A proline, set in a loop just after a lysine and a glycine, is the most distinctive residue of this site on the target, a FeoA family protein. The binder is a helical minibinder of 71 residues.

Target sequence: MKNKTSGTEFENNGENEDITYSSTIRKKVSVMDFGEYGEIVDIDNSLRGRVAGMGIRVRKTLKMITKQPVKGPVVVVVDESQISLGLDMAEKIKVEVKR

Starting binder: SKEEEAREAIKEFLDEVFDNASSEEGPYSKEDKRKWIESNTKNALAYLKKKYPSVEHLSPEDVKEIMKSGQ

In silico complex, binder last:
């Protein structure tokens, strides 16, 4: 029960089914592993203005450089700048990470 | 000296991590910083070695010794 396959390597918006290598998951920054990176997709409303001054905004790429579950700040890189975030802040920022 | 350069690089990194950590957790104690570096030594070194080639040869043990001697 196969489709014609030919030009079906992907649909116009087939970023989901036929291109699994591009599948992603959303993670809170607080639970990212060392070396993971992804696009910032959500910032809690209470933080948005505060972290924007640090360069943290939706659609920026964020890379984690600390290992969890250590108490204390996490350190991330955004636009080549190293930024320290308290855990309470890191729990309120979500990134979309490739698997 | 290489040790002195390494000490300064590690200190600057820790100062950045904890002084720039704007959060409602408040100030972090010396013990909090020590535990943090002990848990993150490998990850911090990976980043430090890329940024500061002069510390390329440091081990996690070297970092812990440097932190202890700063007391």

All structures and changes in binding here are predictions, not measurements. Each mutant is compared with the parent sequence, the best design up to that point, and its substitutions are carried forward only if it ranks better.

Q: What does Q71L do at the binder's last residue?

A: The mutant ranks better and becomes the parent sequence. The starting binder cannot be placed reliably on the target, so there are no earlier contacts to compare. Leucine replaces a polar amide with a hydrophobic side chain, but it makes no consistent target contact at this stage, leaving the gain unexplained.

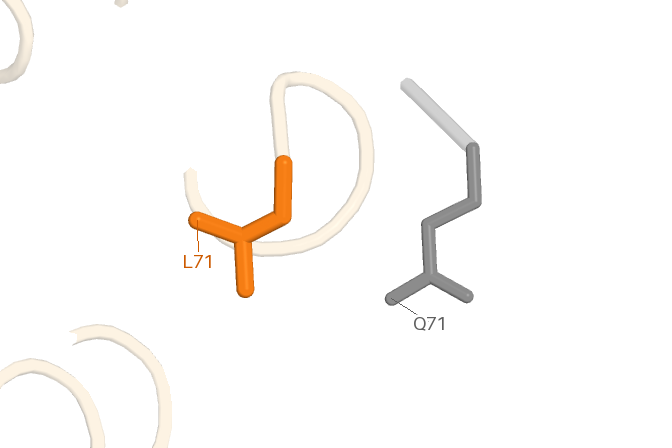
Q71L is shown with the old side chain gray and the new one orange; target residues, blue in close-ups, are too distant to be drawn here. Throughout, dashed lines are the polar contacts of just the one model drawn; the text counts only contacts that most of the models share.

Q: How does S23G/A44K/Y47F, spanning a loop and helix 2, fare?

A: It brings a large predicted loss. In the parent sequence, Ser23 hydrogen-bonds to target Asp88, Ala44 grazes target Ile65, and Tyr47 rests against target Ile65, Val77 and Gln82. The mutant has no dependable placement. Glycine and phenylalanine each lack the original hydroxyl, and lysine adds bulk and charge, but their effects cannot be separated.

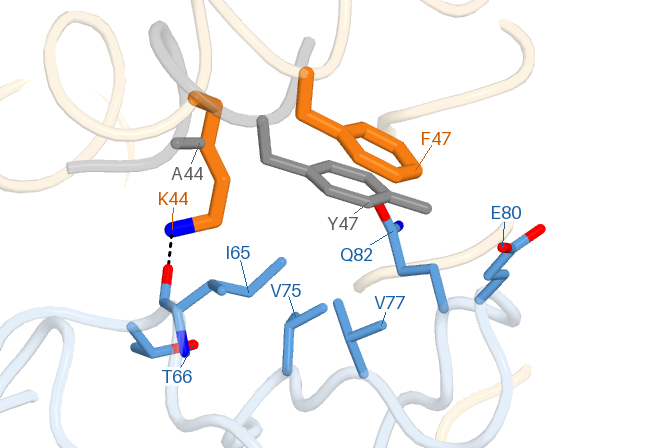
Y47F and A44K appear with target residues including Ile65, Val77 and Gln82.

Q: What follows from F13S/S22W/E25W, in helix 1 and the loop after it?

A: The predicted effect is strongly negative. Binder Phe13 lies against target Gln82, binder Ser22 pairs its backbone with target Ser84 and Gly86, and binder Glu25 hydrogen-bonds to the backbone of target Leu87. After the substitutions, no clear binding mode remains. The tryptophans may crowd this close approach, or the missing phenyl ring may matter.

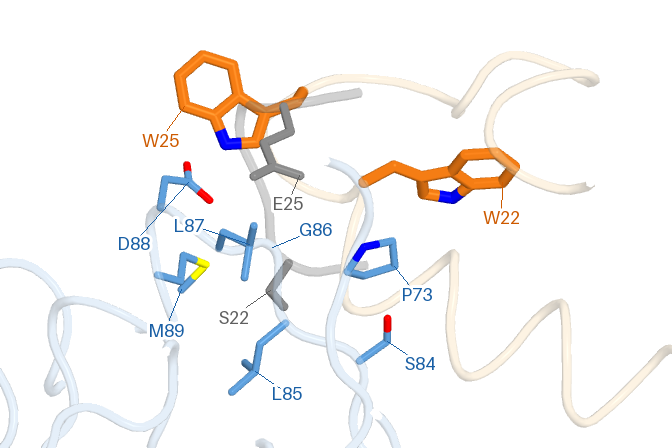
E25W and S22W are shown with target Pro73 and the stretch from Ser84 to Met89.

Q: What about E25D alone, in that same loop?

A: The predicted effect is about neutral, and Glu25 stays. Aspartate gives up packing against target Leu87 but keeps the hydrogen bond to its backbone and the contact with target Gly86. Either acid sits near the like charge of target Asp88, so the shorter one probably changes little that counts.

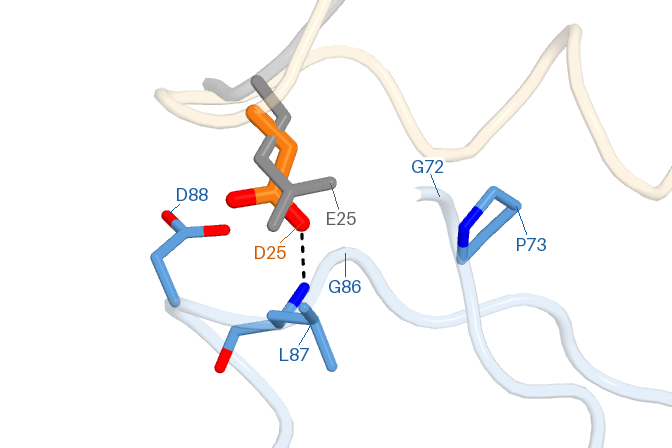
E25D is drawn with target residues including Gly86, Leu87 and Asp88.

Q: How does F13Y/S39T/A44R, across helices 1 and 2, compare?

A: This is a predicted gain, and all three substitutions are carried forward. Binder Tyr13 hydrogen-bonds to target Gln82, where phenylalanine only packed. Thr39, a methyl group larger than the serine that had no regular partner, meets target Lys67 and Val70. Arg44 reaches the backbone of target Ile65 with a hydrogen bond, where alanine only brushed that residue.

The binder also shifts. Its Tyr28 gains contact with target Lys71, its Trp36 with target Val70, and its Glu25 with the backbone of target Gly86, while its Val17 lets go of target Val75 and Ser84, and its Ser22 of target Met89. Each new side chain plausibly helps, but none can be credited alone.

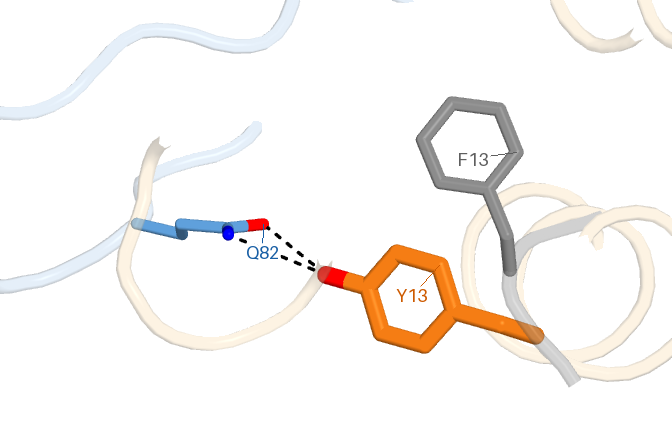
F13Y is shown beside target Gln82.

Q: What is the effect of D19N in helix 1?

A: The mutant ranks worse. Neither aspartate nor asparagine holds a target contact here. The substitution removes a negative charge while preserving shape, and the contacts do not show why that is unfavorable.

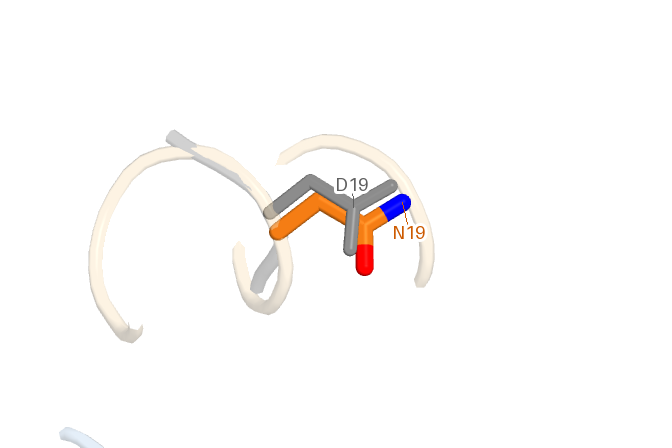
D19N is shown with no target residue near enough to draw.

Q: What does the charge reversal E8R in helix 1 do?

A: The predicted loss is large. Position 8 has no lasting target contact with either side chain. Elsewhere, binder Val17 regains target Val75, and binder Met67 loses its backbone hydrogen bond to target Gln82. An indirect effect, perhaps through the binder's own charge balance, is possible.

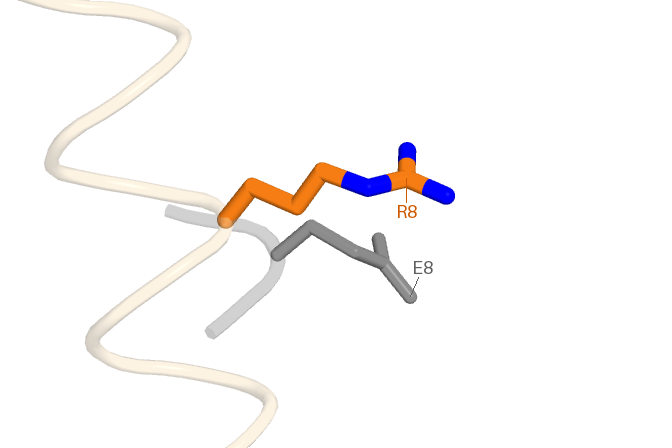
E8R appears without any nearby target residue.

Q: How does A21G, at the end of helix 1, turn out?

A: It ranks far worse. The alanine packs against target Pro73, and with glycine the binder no longer settles into a reliable position. Removing the methyl group probably leaves a gap beside the proline ring, and may also loosen the helix.

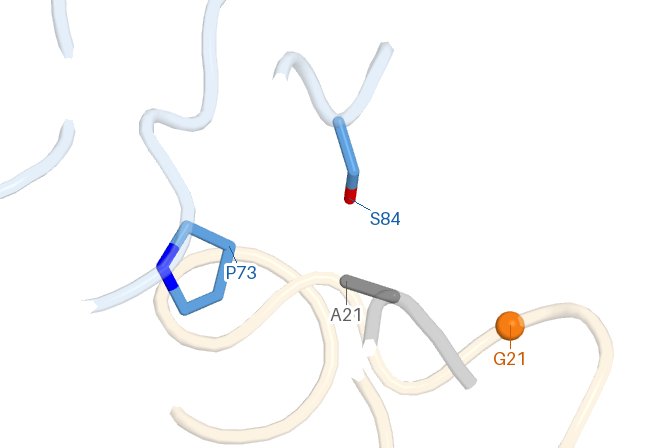
A21G is drawn with target Pro73 and Ser84.

Q: What comes of A9V, earlier in helix 1?

A: The predicted effect is positive, and Val9 joins the parent sequence. Neither residue consistently touches the target. Binder Glu25 loses its hydrogen bond to target Gly86, and binder Asn40 its packing against target Lys67, so the contacts do not explain the gain. Valine might fill space within the binder better.

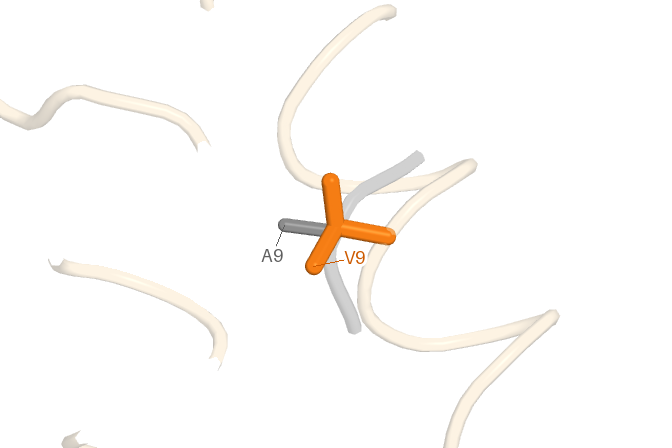
A9V is shown with no target residue in drawing range.

Q: What happens with L71I at the binder's C-terminus?

A: There is a predicted loss. By now, binder Leu71 nestles against target Phe34 and Ile65, and its backbone hydrogen-bonds to target Lys63. Isoleucine keeps the hydrophobic contacts but loses that bond. Branching closer to the main chain may hold the terminus in a less suitable position.

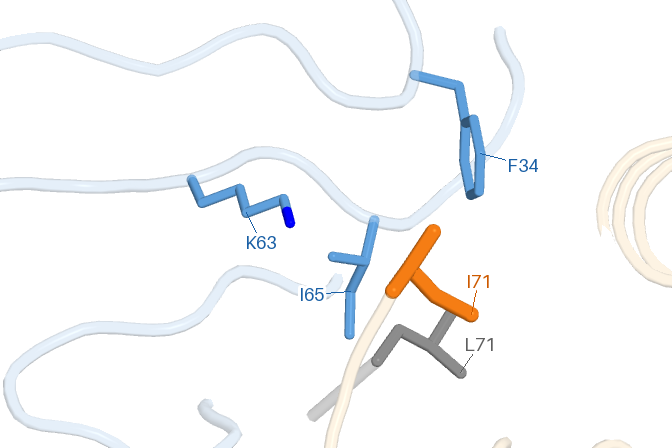
L71I appears with target Phe34, Lys63 and Ile65.

Q: How does N40R in helix 2 rank?

A: Far worse than the parent sequence. Binder Asn40 hydrogen-bonds to the backbone of target Lys67, whereas the arginine mutant cannot be placed with any certainty. A short, neutral amide seems to suit this spacing, and a long, charged side chain may not fit.

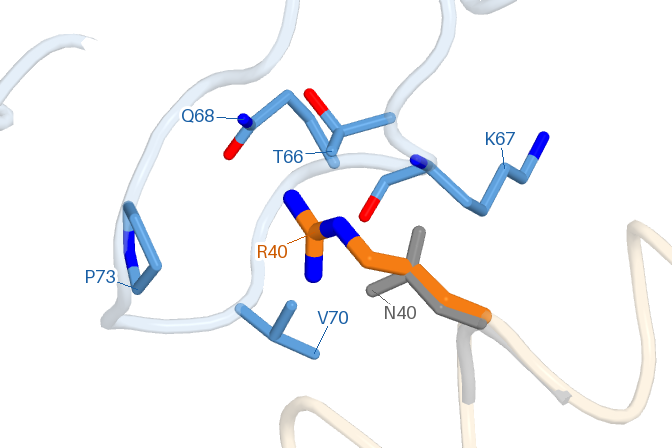
N40R is shown with target residues including Thr66, Lys67 and Val70.

Q: And R44M, one turn further along helix 2?

A: The predicted effect is strongly negative. Methionine cannot supply arginine's hydrogen bond to the backbone of target Ile65, and leans on target Val75 instead. The binder moves, gaining contacts through its Val17 and Trp36, while its Tyr28, Asn43 and Tyr47 lose target Lys71, Lys67 and Phe34, respectively. Arginine's bond may therefore help set the position of helix 2.

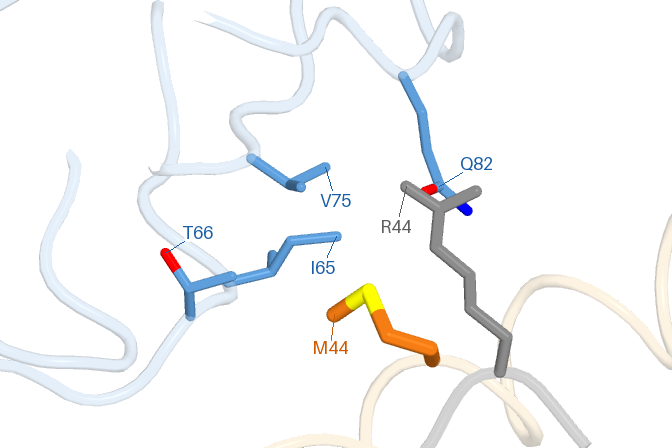
R44M is drawn with target Ile65, Thr66, Val75 and Gln82.

Q: What does A21L do at the end of helix 1?

A: It gives a large predicted loss. Alanine's contact with target Pro73 gives way to a complex with no well-defined arrangement. Together with the glycine mutant, this suggests a tight space that accommodates a methyl group but not a leucine.

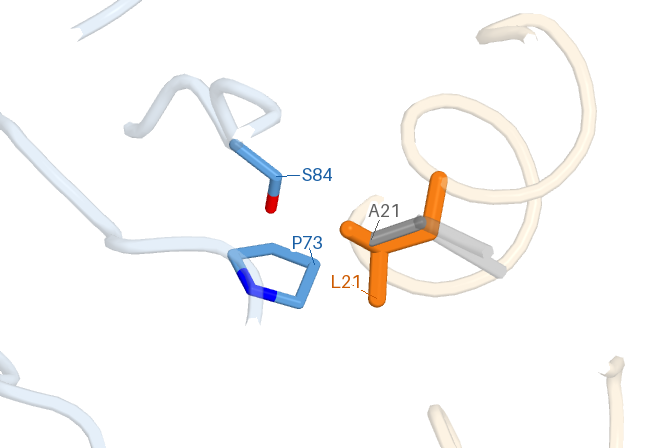
A21L appears beside target Pro73 and Ser84.

Q: What is the result of P27D, in the loop between helices 1 and 2?

A: This mutant ranks far worse. Neither residue has a regular target partner, yet the binder shifts. Its Val17 gains contacts, but its Glu24 approaches the like charge of target Asp88, and its Asn43, Tyr47 and Met67 lose contacts with target Lys67, Phe34 and Gln82, respectively. Proline's rigidity may maintain a loop shape that the wider interface needs.

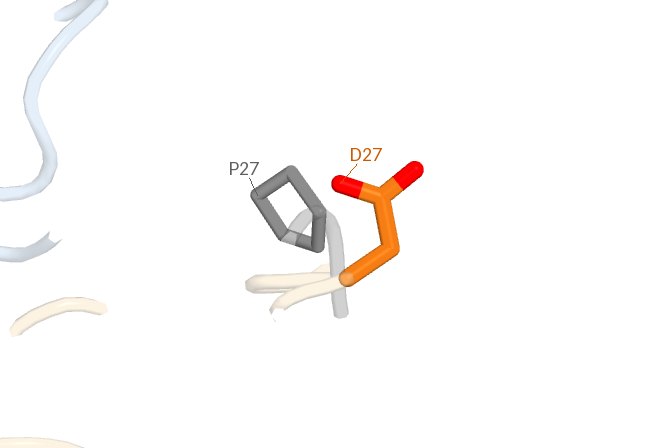
P27D is shown with no target residue close by.

Q: How does F18W in helix 1 fare?

A: A large loss is predicted. Binder Phe18 sits against target Pro73, and tryptophan extends this contact to target Gly72. However, the binder is displaced: its Tyr13 loses the hydrogen bond to target Gln82, its Asn43 leaves target Lys67, and its Tyr47 leaves target Phe34. The larger ring appears to gain local contact at the expense of the overall fit.

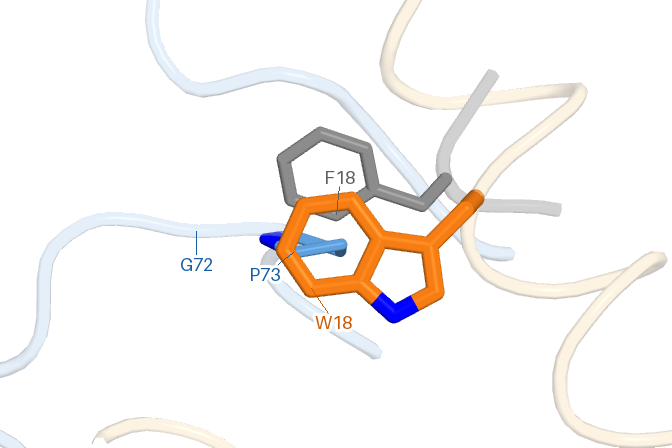
F18W is drawn with target Gly72 and Pro73.

Q: What follows from W36Y/N40W/Y47L, along one face of helix 2?

A: The predicted effect is strongly negative. In the parent sequence, Trp36 lies among target Thr66, Val70, Gly72 and Pro73 and hydrogen-bonds to the proline's backbone. Binder Asn40 bonds to the backbone of target Lys67, and binder Tyr47 meets target Phe34. The mutant finds no convincing position, probably because this face is so reshaped, though no single substitution can be blamed.

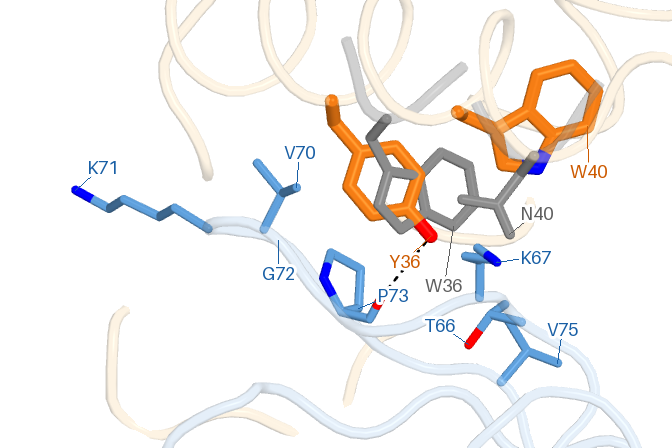
W36Y and N40W appear with target residues including Thr66, Lys67, Val70 and Pro73.

Q: What about V17F/W36V/K68Y, with a substitution in each helix?

A: It ranks far worse. Before the change, binder Val17 only skims target Val75 and Ser84, binder Trp36 fits against the proline's loop, and the backbone of binder Lys68 bonds to target Gln82. Afterwards, the binding mode is unresolved. Valine can replace neither tryptophan's broad surface nor its ring NH, but the other substitutions may contribute too.

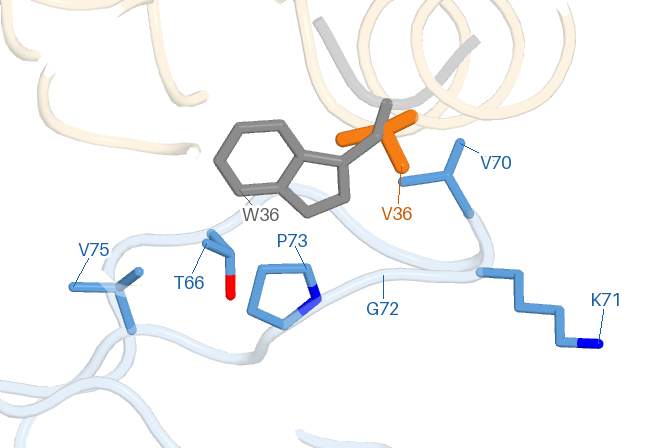
W36V is shown with target residues including Thr66, Val70, Gly72 and Pro73.

Q: How does F18L in helix 1 compare?

A: The predicted loss is large. Leucine touches target Pro73 as phenylalanine does, and binder Asn40 gains contact with target Thr66, so the contacts alone give no explanation. Aromatic faces often pair well with proline rings. Given the tryptophan result, this position may need both aromatic character and phenylalanine's size.

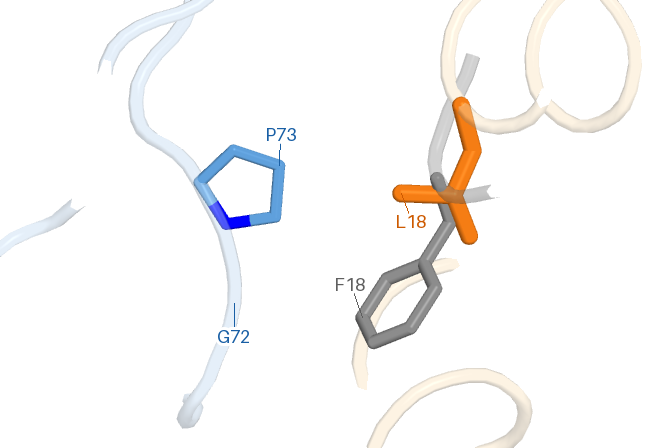
F18L appears beside target Gly72 and Pro73.

The best design overall carries A9V/F13Y/S39T/A44R/Q71L. It ranks far better than the starting binder, and its interface is predicted with confidence.

Final binder: SKEEEAREVIKEYLDEVFDNASSEEGPYSKEDKRKWIETNTKNRLAYLKKKYPSVEHLSPEDVKEIMKSGL

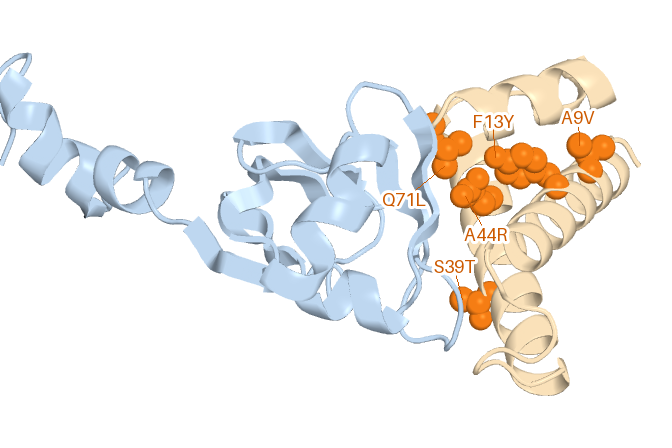
The whole final complex is shown with the target pale blue, the binder pale orange, and side chains that differ from the start as orange spheres.

The predictions favor a binder that fits closely around the target loop from Val70 to Pro73. Binder Phe18, Ala21, Tyr28 and Trp36 surround the proline, with phenylalanine preferred to leucine or tryptophan at 18, and alanine to glycine or leucine at 21. Trp36 supplies broad packing and a hydrogen bond, although it is only ever replaced alongside other residues. Nearby, the acidic binder Asp32 forms a salt bridge with target Lys71.

Along helix 2, the predictions favor side chains that hydrogen-bond to the target backbone at a suitable reach: short Asn40 for target Lys67, and long Arg44 for target Ile65. Binder Thr39, Asn43 and Tyr47 add packing around them. Target Gln82 takes hydrogen bonds from binder Tyr13 and the backbone of binder Met67 and Lys68, while leucine is preferred to isoleucine at binder position 71, against target Phe34 and Ile65.

Away from the interface, the favored binder residues are Glu8, Val9, Asp19 and Pro27. The predictions argue against resizing the side chains at 18 and 21, giving up the hydrogen bonds from helix 2, or assuming that a position without target contacts is free to change.